# Reviewing a nanobody against the Tyr28 strand of a putative pre-16S rRNA nuclease

Tyr28 is the residue to know first on this target. It offers an aromatic side chain on a strand, running from Thr26 to Lys32, whose backbone is open to pairing with a binder. Around it lie a hydrophobic patch (Ile31, Leu34, Ile46) and several acids (Glu42, Glu50, Asp112, Glu114). The target is the putative pre-16S rRNA nuclease from Candidatus Buchananbacteria, possibly one domain of it.

Structures and outcomes alike come from a structure prediction model; nothing here was measured in an assay.

Target sequence: MKLLGLDYGEAKIGLAIGDLDSGVATPYGVIKNLGWNNVIHEIKNISDQEGITKIIVGVPVNPASLESEQIRKIENFIWQLKAKTGLEVLGQDERFSTQAAQKLIAKNRAHDDEVSAMLILQNYFDSPSK

The binder is a nanobody, numbered sequentially along the chain shown rather than by an antibody scheme.

Starting nanobody: QVQLQESGGGLVQPGGSLRLSCAASGSTSSIDSMGWYRQAPGKQREQVATIDNDGDIYYADSVKGRFTISRDNAKNTVYLQMNSLKPEDTAVYYCNALIDVNLYLTRRSWGQGTQVTVSS

Computed backbone of the complex, before any changes:
Amino acid sequence: MKLLGLDYGEAKIGLAIGDLDSGVATPYGVIKNLGWNNVIHEIKNISDQEGITKIIVGVPVNPASLESEQIRKIENFIWQLKAKTGLEVLGQDERFSTQAAQKLIAKNRAHDDEVSAMLILQNYFDSPSK
Amino acid sequence: QVQLQESGGGLVQPGGSLRLSCAASGSTSSIDSMGWYRQAPGKQREQVATIDNDGDIYYADSVKGRFTISRDNAKNTVYLQMNSLKPEDTAVYYCNALIDVNLYLTRRSWGQGTQVTVSS
Repeated sequence: MKLLGLDYGEAKIGLAIGDLDSGVATPYGVIKNLGWNNVIHEIKNISDQEGITKIIVGVPVNPASLESEQIRKIENFIWQLKAKTGLEVLGQDERFSTQAAQKLIAKNRAHDDEVSAMLILQNYFDSPSK
Repeated sequence: QVQLQESGGGLVQPGGSLRLSCAASGSTSSIDSMGWYRQAPGKQREQVATIDNDGDIYYADSVKGRFTISRDNAKNTVYLQMNSLKPEDTAVYYCNALIDVNLYLTRRSWGQGTQVTVSS
């Protein structure tokens, strides 16, 4: 069962792929965010080509605010992605994954969007509720 | 579209050296950068070194000063010279290429990996 992890951003969407049986996520690529139609189109194409059955989207949590506009945009993105792909699409709390990604990015100095997506998907695999 | 073939892995004693090679074939004009990642058992795959089309190079801090990446553009081949090897360098080393698929999508292509084992 193959899963796709997404790090949603205003300029770019980071992508990671993983297999639930192996429980290991790897970097896949990056989509330029030139609008939801092109992003959803690319994700559907990737999902069909790779045999993706579930999509995990990182949801940043701001403990100082309940009215984050970024969270609303990501939730709407998830809703649109479900509607257009017909796949199960889940939000994943990424607050601690984002801190870990920043440490890895500082160490590697490359491709932060992919690394963030990889950690989002890996956090889902490591989660007990799966 | 792009195929990657690694070679040069093996078993070596601490302090030894290895040279990895990765030849790219297929739609090689779409390659934005090439490089090496590694993965030890039970760990995340981590970036080791990258060289882009402009010749800009990146090294992970853990290998800086010991590893050297280079590229032969005529052969579409990248090399990783690994010196002063340590047991901590033991991993499967993956060649990768960052591929411009279209105006919107940049995607990684991966080799099958080559085992490097550093053991006393």

In the starting model, CDR3 lay along the target strand. The backbones of Tyr104, Thr106 and Arg108 paired with those of Lys32, Val30 and Tyr28. Arg107 packed on Tyr28 and formed a salt bridge with Glu50, while Asn102 hydrogen bonded to Glu42. This design was the first baseline. A candidate replaced it only when predicted to be better.

## Y58K + R108K

Tyr58, in CDR2, only grazed the target's Asn108. Arg108, in CDR3, paired with the backbone of Tyr28 and also packed on Glu114, with which it formed a salt bridge. Both became lysine.

Outcome of Y58K + R108K: the pair was predicted to destabilize the complex, and the baseline stayed. The model placed neither lysine reliably, so new contacts cannot be read. Lysine keeps arginine's positive charge, which suggests that charge alone may not be enough at 108, though Y58K clouds the point.

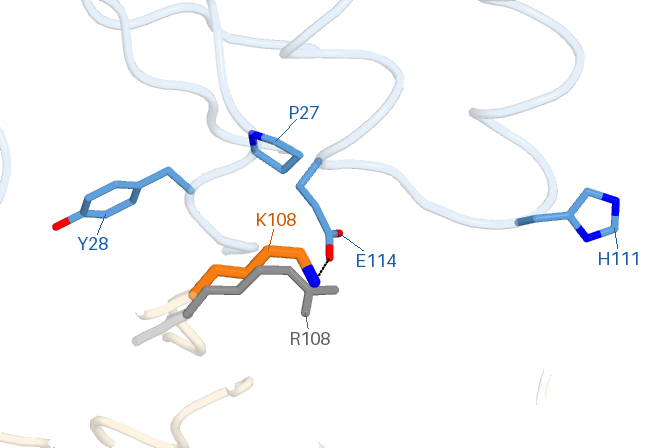
Close-up of R108K, with the target's Pro27, Tyr28, His111 and Glu114 in blue, the old side chain in gray and the new one in orange. These views use one predicted model apiece and draw its polar contacts as dashes; a bond that most other predictions lack is treated as absent in the text.

## D32E + Y104D

Asp32, in CDR1, had no steady contact with the target. Tyr104, in CDR3, packed on Leu34 and Asn38 while its backbone paired with Lys32.

D32E + Y104D was predicted to weaken binding severely, so neither substitution was kept. No dependable position emerged for either new side chain. The likelier problem is Asp104: a small, charged group is a poor substitute for an aromatic ring beside Leu34.

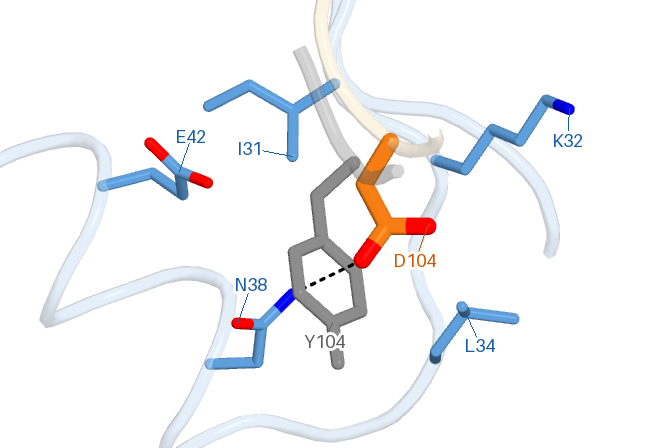
Close-up of Y104D, with the target's Ile31, Lys32, Leu34, Asn38 and Glu42.

## D52T + L105F

Asp52, in CDR2, made no steady contact with the target. Leu105, in CDR3, packed on Ile46.

Set against the baseline, D52T + L105F was computed to be better, and both substitutions were carried forward. Phe105 now packed on Tyr28, Gly29, Ile31 and Ile46, whereas Thr52 still touched nothing steadily. Arg107 lost its hydrogen bond to Tyr28. A larger aromatic side chain probably covers more of this hydrophobic patch, although D52T was not tested apart from it.

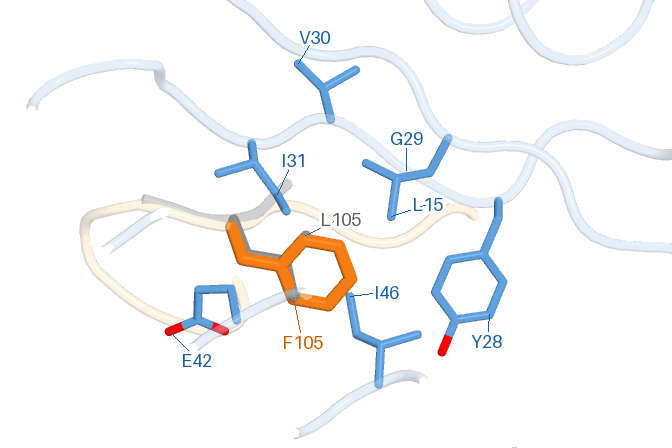
Close-up of L105F, with the target's Tyr28, Gly29, Ile31 and Ile46 among the residues drawn.

## Y104G + F105Y

These neighbors sit in the middle of CDR3. In the new baseline, Tyr104 packed on Leu34 and paired through its backbone with Lys32; Phe105 covered Tyr28, Gly29, Ile31 and Ile46.

A quick pass on Y104G + F105Y suggested serious harm to predicted binding, and the baseline stood. Neither new residue could be placed with confidence. Glycine has no side chain to cover Leu34, which may account for much of the loss, but the effect of the added hydroxyl at 105 cannot be separated from it.

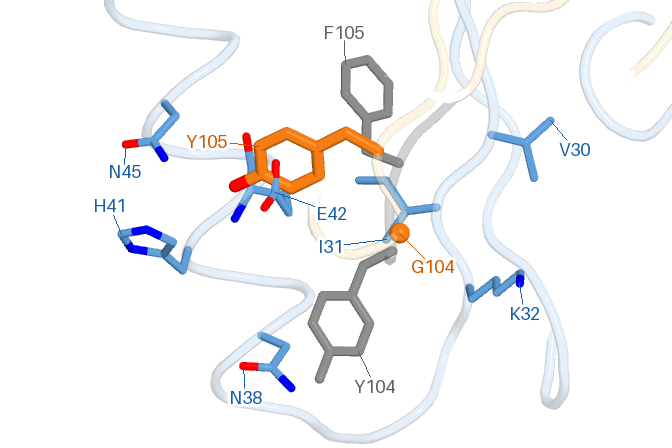
Close-up of F105Y and Y104G, laid onto the earlier design's pose, with the target's Val30, Ile31, Lys32, Asn38 and Glu42 among the residues drawn.

## D56R + I99A

Asp56 in CDR2 and Ile99 in CDR3 both lacked steady target contacts.

Introduced into the binder, D56R + I99A gave a predicted affinity that was greatly improved, and the pair joined the baseline. Arg56 and Ala99 still made no steady contact themselves. The gains appeared elsewhere on the binder: Tyr37 and Arg108 now packed on Asp112, and Tyr58 packed on Ala110. The contacts do not show how the two substitutions led to this, or which mattered more.

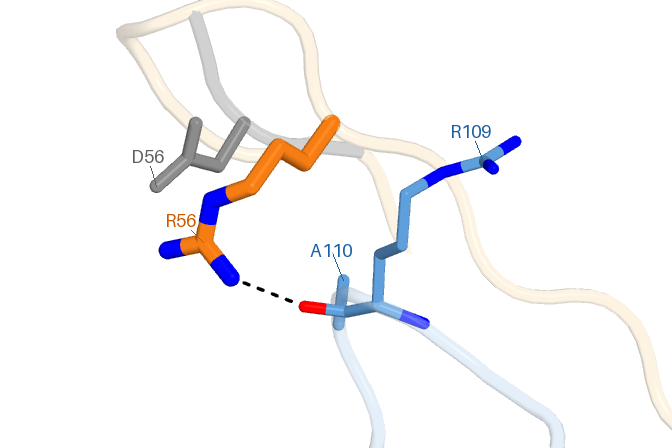
Close-up of D56R, with the target's Arg109 and Ala110.

## Y58W + Y104N + R107S

Tyr58 now packed on Ala110 and His111. Tyr104 held Leu34 and paired with Lys32, and Arg107 packed on Tyr28 and formed a salt bridge with Glu50.

The binder with Y58W + Y104N + R107S was predicted to underperform the baseline, which stayed in place. Trp58 kept both of its predecessor's contacts. Asn104 kept the backbone pairing but lost Leu34, and Ser107 merely brushed Tyr28 and Gly29. Leu103 gained a backbone hydrogen bond to Lys32 and Phe105 reached Val30, while Thr106 lost its side-chain hydrogen bond to the Val30 backbone. Small polar residues at 104 and 107 probably gave up more than these shifts returned.

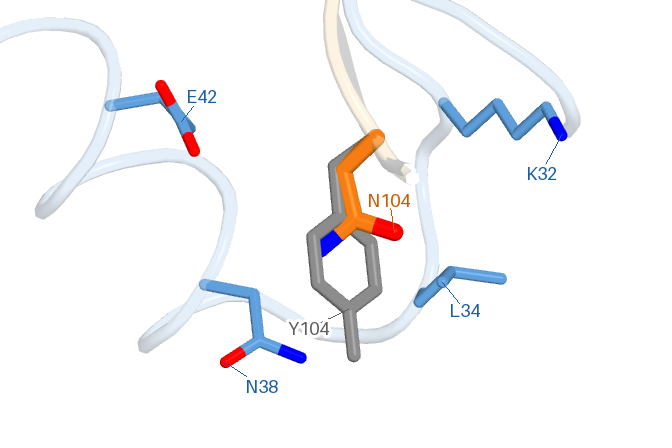
Close-up of Y104N, with the target's Lys32, Leu34, Asn38 and Glu42.

## Y58L + F105I

Tyr58 packed on Ala110 and His111, and Phe105 on Tyr28, Gly29, Ile31 and Ile46. Both aromatic residues were exchanged for aliphatic ones.

Outcome of Y58L + F105I: a large predicted destabilization of the complex, with the baseline retained. The model settled on no reliable placement for Leu58 or Ile105. Both are hydrophobic, so greasiness alone does not appear sufficient; the lost aromatic surface is a plausible cause, at one position or both.

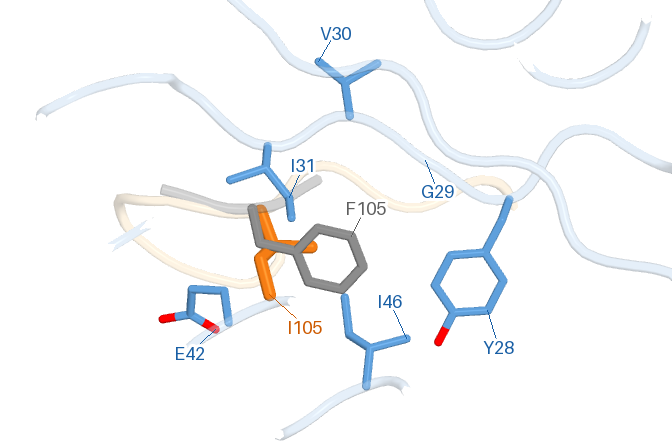
Close-up of F105I, with the target's Tyr28, Gly29, Val30, Ile31, Glu42 and Ile46.

## D32Q + M34R + T106E

Asp32 and Met34, both in CDR1, had no steady target contacts. Thr106, in CDR3, paired with the Val30 backbone and added a side-chain hydrogen bond to that same backbone.

D32Q + M34R + T106E was predicted to strengthen binding, and all three substitutions entered the baseline. Glu106 kept the backbone pairing but not the side-chain hydrogen bond, and Gln32 and Arg34 remained without steady contacts. The listed contacts therefore do not explain the gain, nor can it be assigned to one of the three.

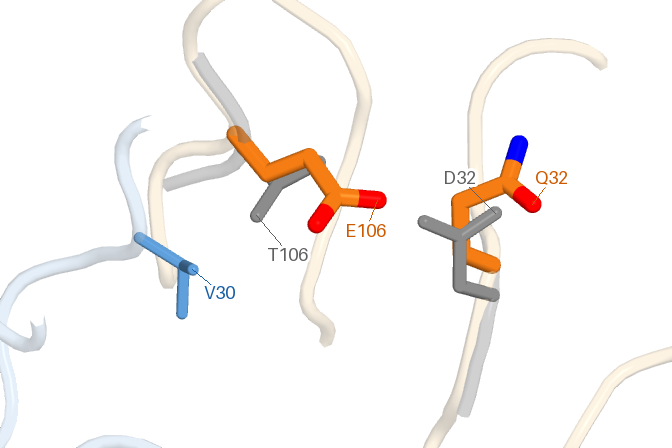
Close-up of T106E and D32Q, with the target's Val30.

## Y58S + R108H

Tyr58 packed on Ala110 and His111. Arg108 packed on Asp112 and Glu114, formed salt bridges with both, and paired with the Tyr28 backbone.

Compared with the baseline, Y58S + R108H was computed to be far worse and was dropped. Ser58 just grazed Ala110. His108 kept the backbone pairing, packed on Pro27, Tyr28, His111 and Glu114, and hydrogen bonded to Glu114. Leu98 gained His111, but Tyr37 lost Pro27 and its hydrogen bond to Asp112, and Gln47 lost His111. Histidine usually carries little charge near neutral pH, so it is probably a weak replacement for arginine between two acids; the shrinkage at 58 may add to the loss.

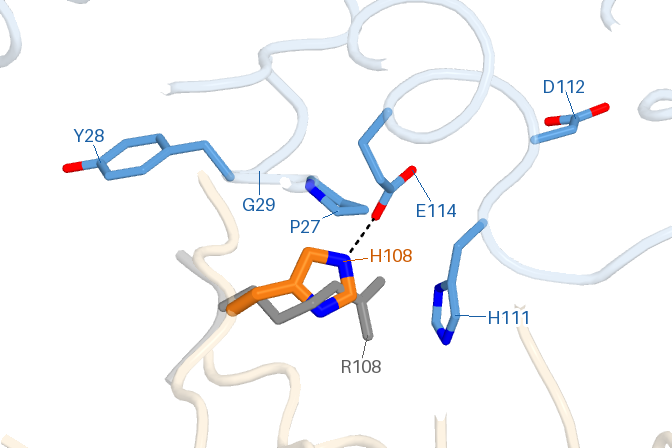
Close-up of R108H, with the target's Pro27, Tyr28, Gly29, His111, Asp112 and Glu114.

## I57L + L103P

Ile57, in CDR2, had no steady target contact, and Leu103, in CDR3, only skimmed Lys32.

A quick pass on I57L + L103P suggested a roughly neutral effect on predicted binding, so the baseline was left as it was. Pro103 gained a backbone hydrogen bond to Lys32, and Leu57 still touched nothing steadily. Arg45 lost its packing on Thr26, and Asn102 its hydrogen bond to Glu42. These small gains and losses may simply offset each other.

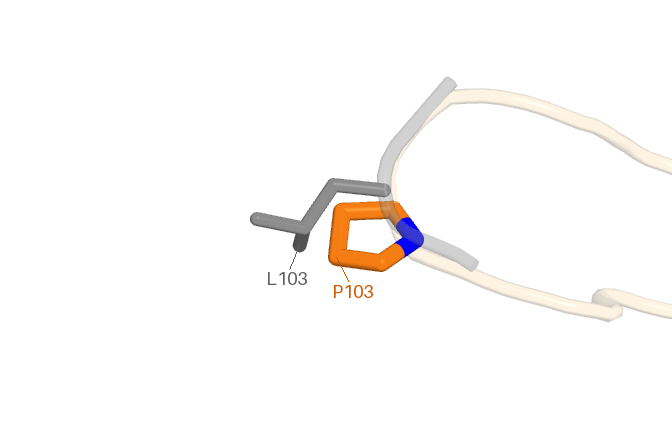
Close-up of L103P, where no target residue lies close enough to be drawn.

## T50A + R108N

Thr50, in CDR2, lightly touched Asp112. Arg108 held its salt bridges with Asp112 and Glu114, along with the backbone pairing to Tyr28.

Introduced together, T50A + R108N gave a predicted affinity that was compromised, and the baseline remained. Asn108 kept the pairing, and its side chain hydrogen bonded to the Pro27 backbone, but its contacts with both acids were gone. Ala50 had no steady contact. Tyr37 and Gln47 also lost hydrogen bonds to Asp112, Gln47 lost His111, and the binder's Lys64 came close to the target's Lys107, a like charge. An uncharged asparagine cannot replace arginine's salt bridges, which is the simplest reading.

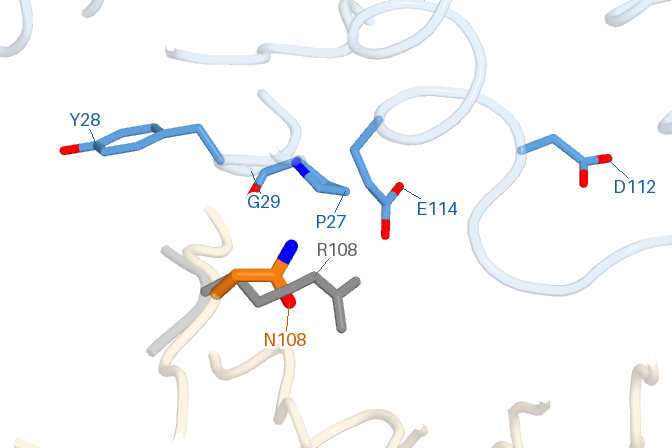
Close-up of R108N, with the target's Pro27, Tyr28, Gly29, Asp112 and Glu114.

## Y104I + E106L

Tyr104 packed on Leu34 and Asn38, hydrogen bonded to Asn38 and paired with the Lys32 backbone. Glu106 contributed only its backbone pairing with Val30.

The binder with Y104I + E106L was predicted to match the baseline closely, and the baseline was not changed. Ile104 packed on Ile31, Leu34 and Asn38 and kept its pairing, as did Leu106. Gln47 lost His111, and Phe105 lost Ile31. Isoleucine is probably tolerated at 104 because it still offers a hydrophobic surface to Leu34.

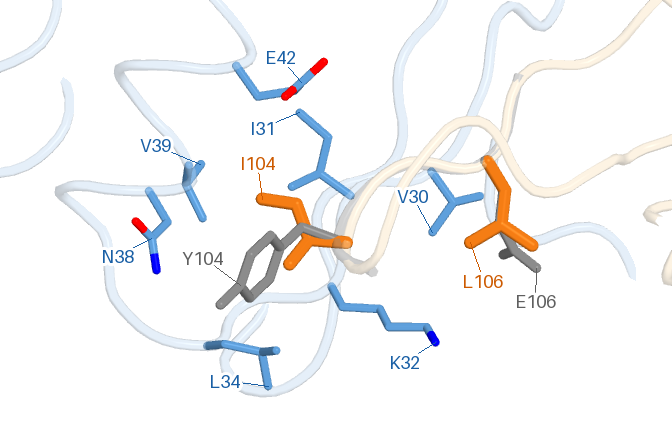
Close-up of Y104I and E106L, with the target's Val30, Ile31, Lys32, Leu34 and Asn38 among the residues drawn.

## T50N + R108Y

Thr50 skimmed Asp112, and Arg108 bridged Asp112 and Glu114 while pairing with Tyr28.

Outcome of T50N + R108Y: the complex was predicted to be strongly destabilized, and neither substitution was kept. Tyr108 packed on Pro27, Tyr28 and Glu114, hydrogen bonded to Glu114 and kept the backbone pairing. Asn50 only brushed Ala110. Leu98 gained His111, but Gln47 lost it, and both Tyr37 and Gln47 lost hydrogen bonds to Asp112. An aromatic ring seems unable to make up for the missing positive charge.

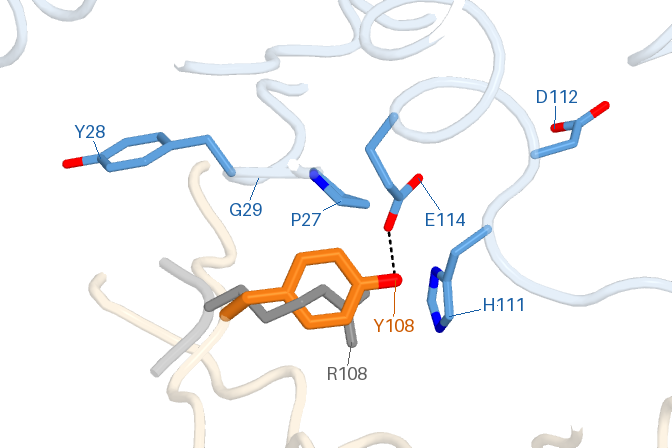
Close-up of R108Y, with the target's Pro27, Tyr28, Gly29, His111, Asp112 and Glu114.

## N102I + Y104R

Asn102, in CDR3, hydrogen bonded to Glu42. Tyr104 covered Leu34 and Asn38, hydrogen bonded to Asn38 and paired with Lys32.

N102I + Y104R was predicted to weaken binding by a wide margin, leaving the baseline in place. Neither new side chain had a trustworthy position. Arginine puts a charge where a mostly hydrophobic ring had covered Leu34, a likely contributor, though N102I changed at the same time.

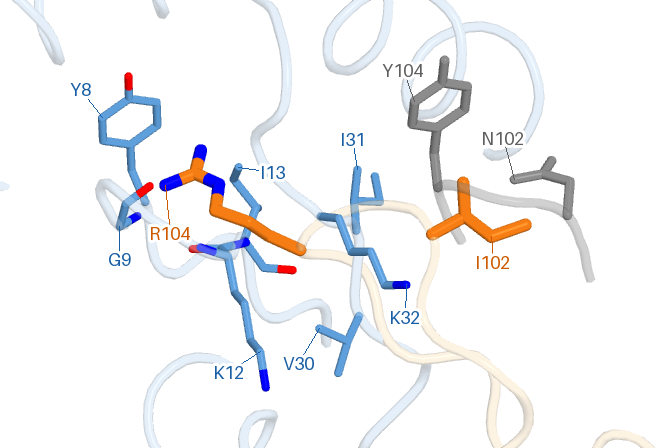
Close-up of Y104R and N102I, laid onto the earlier design's pose, with the target's Tyr8, Lys12, Val30, Ile31 and Lys32 among the residues drawn.

## T50R + L98V + R108Q

Thr50 grazed Asp112, and Leu98, in CDR3, grazed Gly29 and Glu114. Arg108 held its two salt bridges and its pairing with Tyr28.

Against the baseline, T50R + L98V + R108Q was computed to be much worse and was set aside. None of the three new side chains was placed reliably. Glutamine is polar but uncharged, so losing arginine's salt bridges may again be important; the other two substitutions prevent a firm assignment.

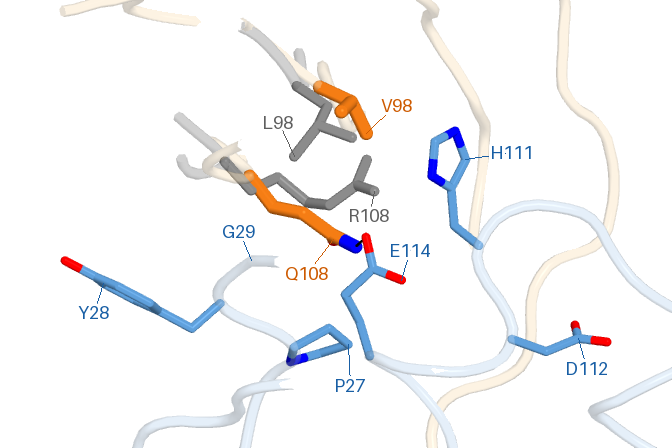
Close-up of R108Q and L98V, with the target's Pro27, Tyr28, Gly29, His111, Asp112 and Glu114.

## Y58F + E106D

Tyr58 packed on Ala110 and His111, and Glu106 paired through its backbone with Val30.

A quick pass on Y58F + E106D pointed to a large predicted loss of binding, and the baseline held. Phe58 kept His111 but lost Ala110. Asp106 kept its pairing and even gained a salt bridge with Lys32. Arg45 lost Thr26, while Gln47 lost His111 and its hydrogen bond to the Asp112 backbone. The contacts do not fully explain so large a drop, and the two substitutions cannot be separated.

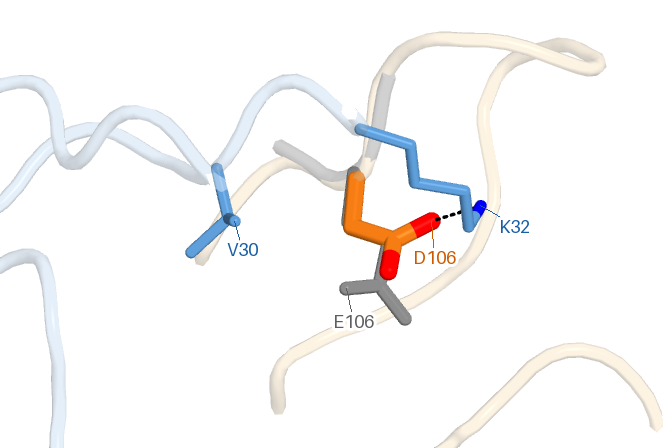
Close-up of E106D, with the target's Val30 and Lys32.

## Y104W + R107K

Tyr104 held Leu34, Asn38 and the Lys32 backbone. Arg107 now only grazed Tyr28, Gly29 and Gln49.

Introduced into the binder, Y104W + R107K gave a predicted affinity that was compromised, so the baseline stayed. Trp104 kept the backbone pairing but moved its packing to Glu42, to which it also hydrogen bonded. Lys107 packed on Tyr28 and formed a salt bridge with Glu50. Tyr37 and Gln47 lost hydrogen bonds to Asp112, and Gln47 also lost His111. Tryptophan's greater bulk may not fit over Leu34 as tyrosine does.

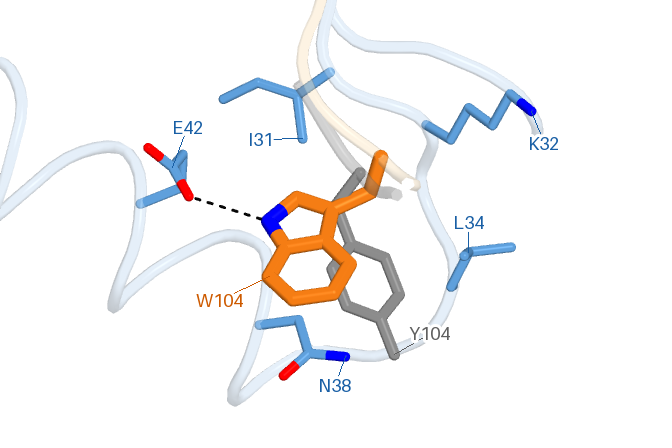
Close-up of Y104W, with the target's Ile31, Lys32, Leu34, Asn38 and Glu42.

## The design that came through

The best design overall was the baseline set by D32Q + M34R + T106E, which also carries D52T, L105F, D56R and I99A. It is predicted to bind far more strongly than the starting nanobody.

Final nanobody: QVQLQESGGGLVQPGGSLRLSCAASGSTSSIQSRGWYRQAPGKQREQVATITNDGRIYYADSVKGRFTISRDNAKNTVYLQMNSLKPEDTAVYYCNALADVNLYFERRSWGQGTQVTVSS

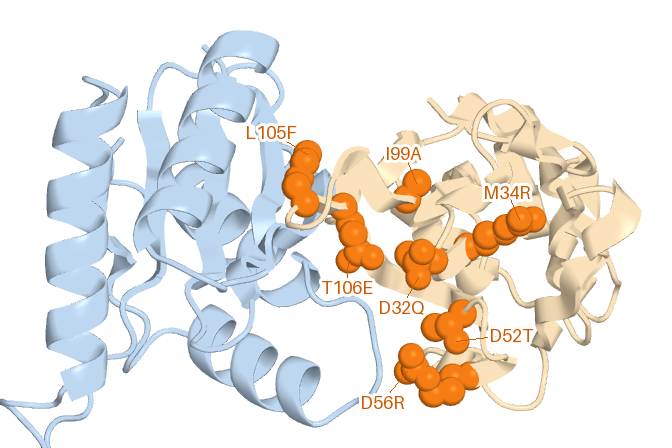
The whole final complex, with the target in pale blue, the binder in pale orange and the side chains that differ from the start as orange spheres.

## What this target wants from a binder

The predictions favor a CDR3 strand paired with the target's backbone at Tyr28, Val30 and Lys32, with side chains chosen for what lies on either side.

Position 108 wants arginine, facing Asp112 and Glu114. Lysine, histidine, asparagine, tyrosine and glutamine all appeared in weaker candidates, though always with another substitution. Keeping the backbone pairing was not enough to rescue those that kept it.

Position 105 favors phenylalanine over Tyr28, Gly29, Ile31 and Ile46. Isoleucine and tyrosine both came in much weaker candidates, each with a second change.

Position 104 needs a hydrophobic surface that fits over Leu34. Tyrosine and isoleucine both served; aspartate, glycine, asparagine, arginine and tryptophan are best avoided, with the same caution about paired changes.

Position 58 is best left as tyrosine, against Ala110 and His111. Every replacement, even phenylalanine or tryptophan, came in a weaker candidate, never alone.

Position 106 works mainly through its backbone. Glutamate and leucine looked acceptable, while aspartate remains doubtful. The Asn102 hydrogen bond to Glu42 seems less critical, since it vanished with I57L + L103P at little predicted cost.

The framework matters too: Tyr37 and Gln47 reach Asp112, and several weaker candidates lost those contacts. Finally, some favorable substitutions touched nothing, so positions away from the interface deserve testing, preferably one at a time.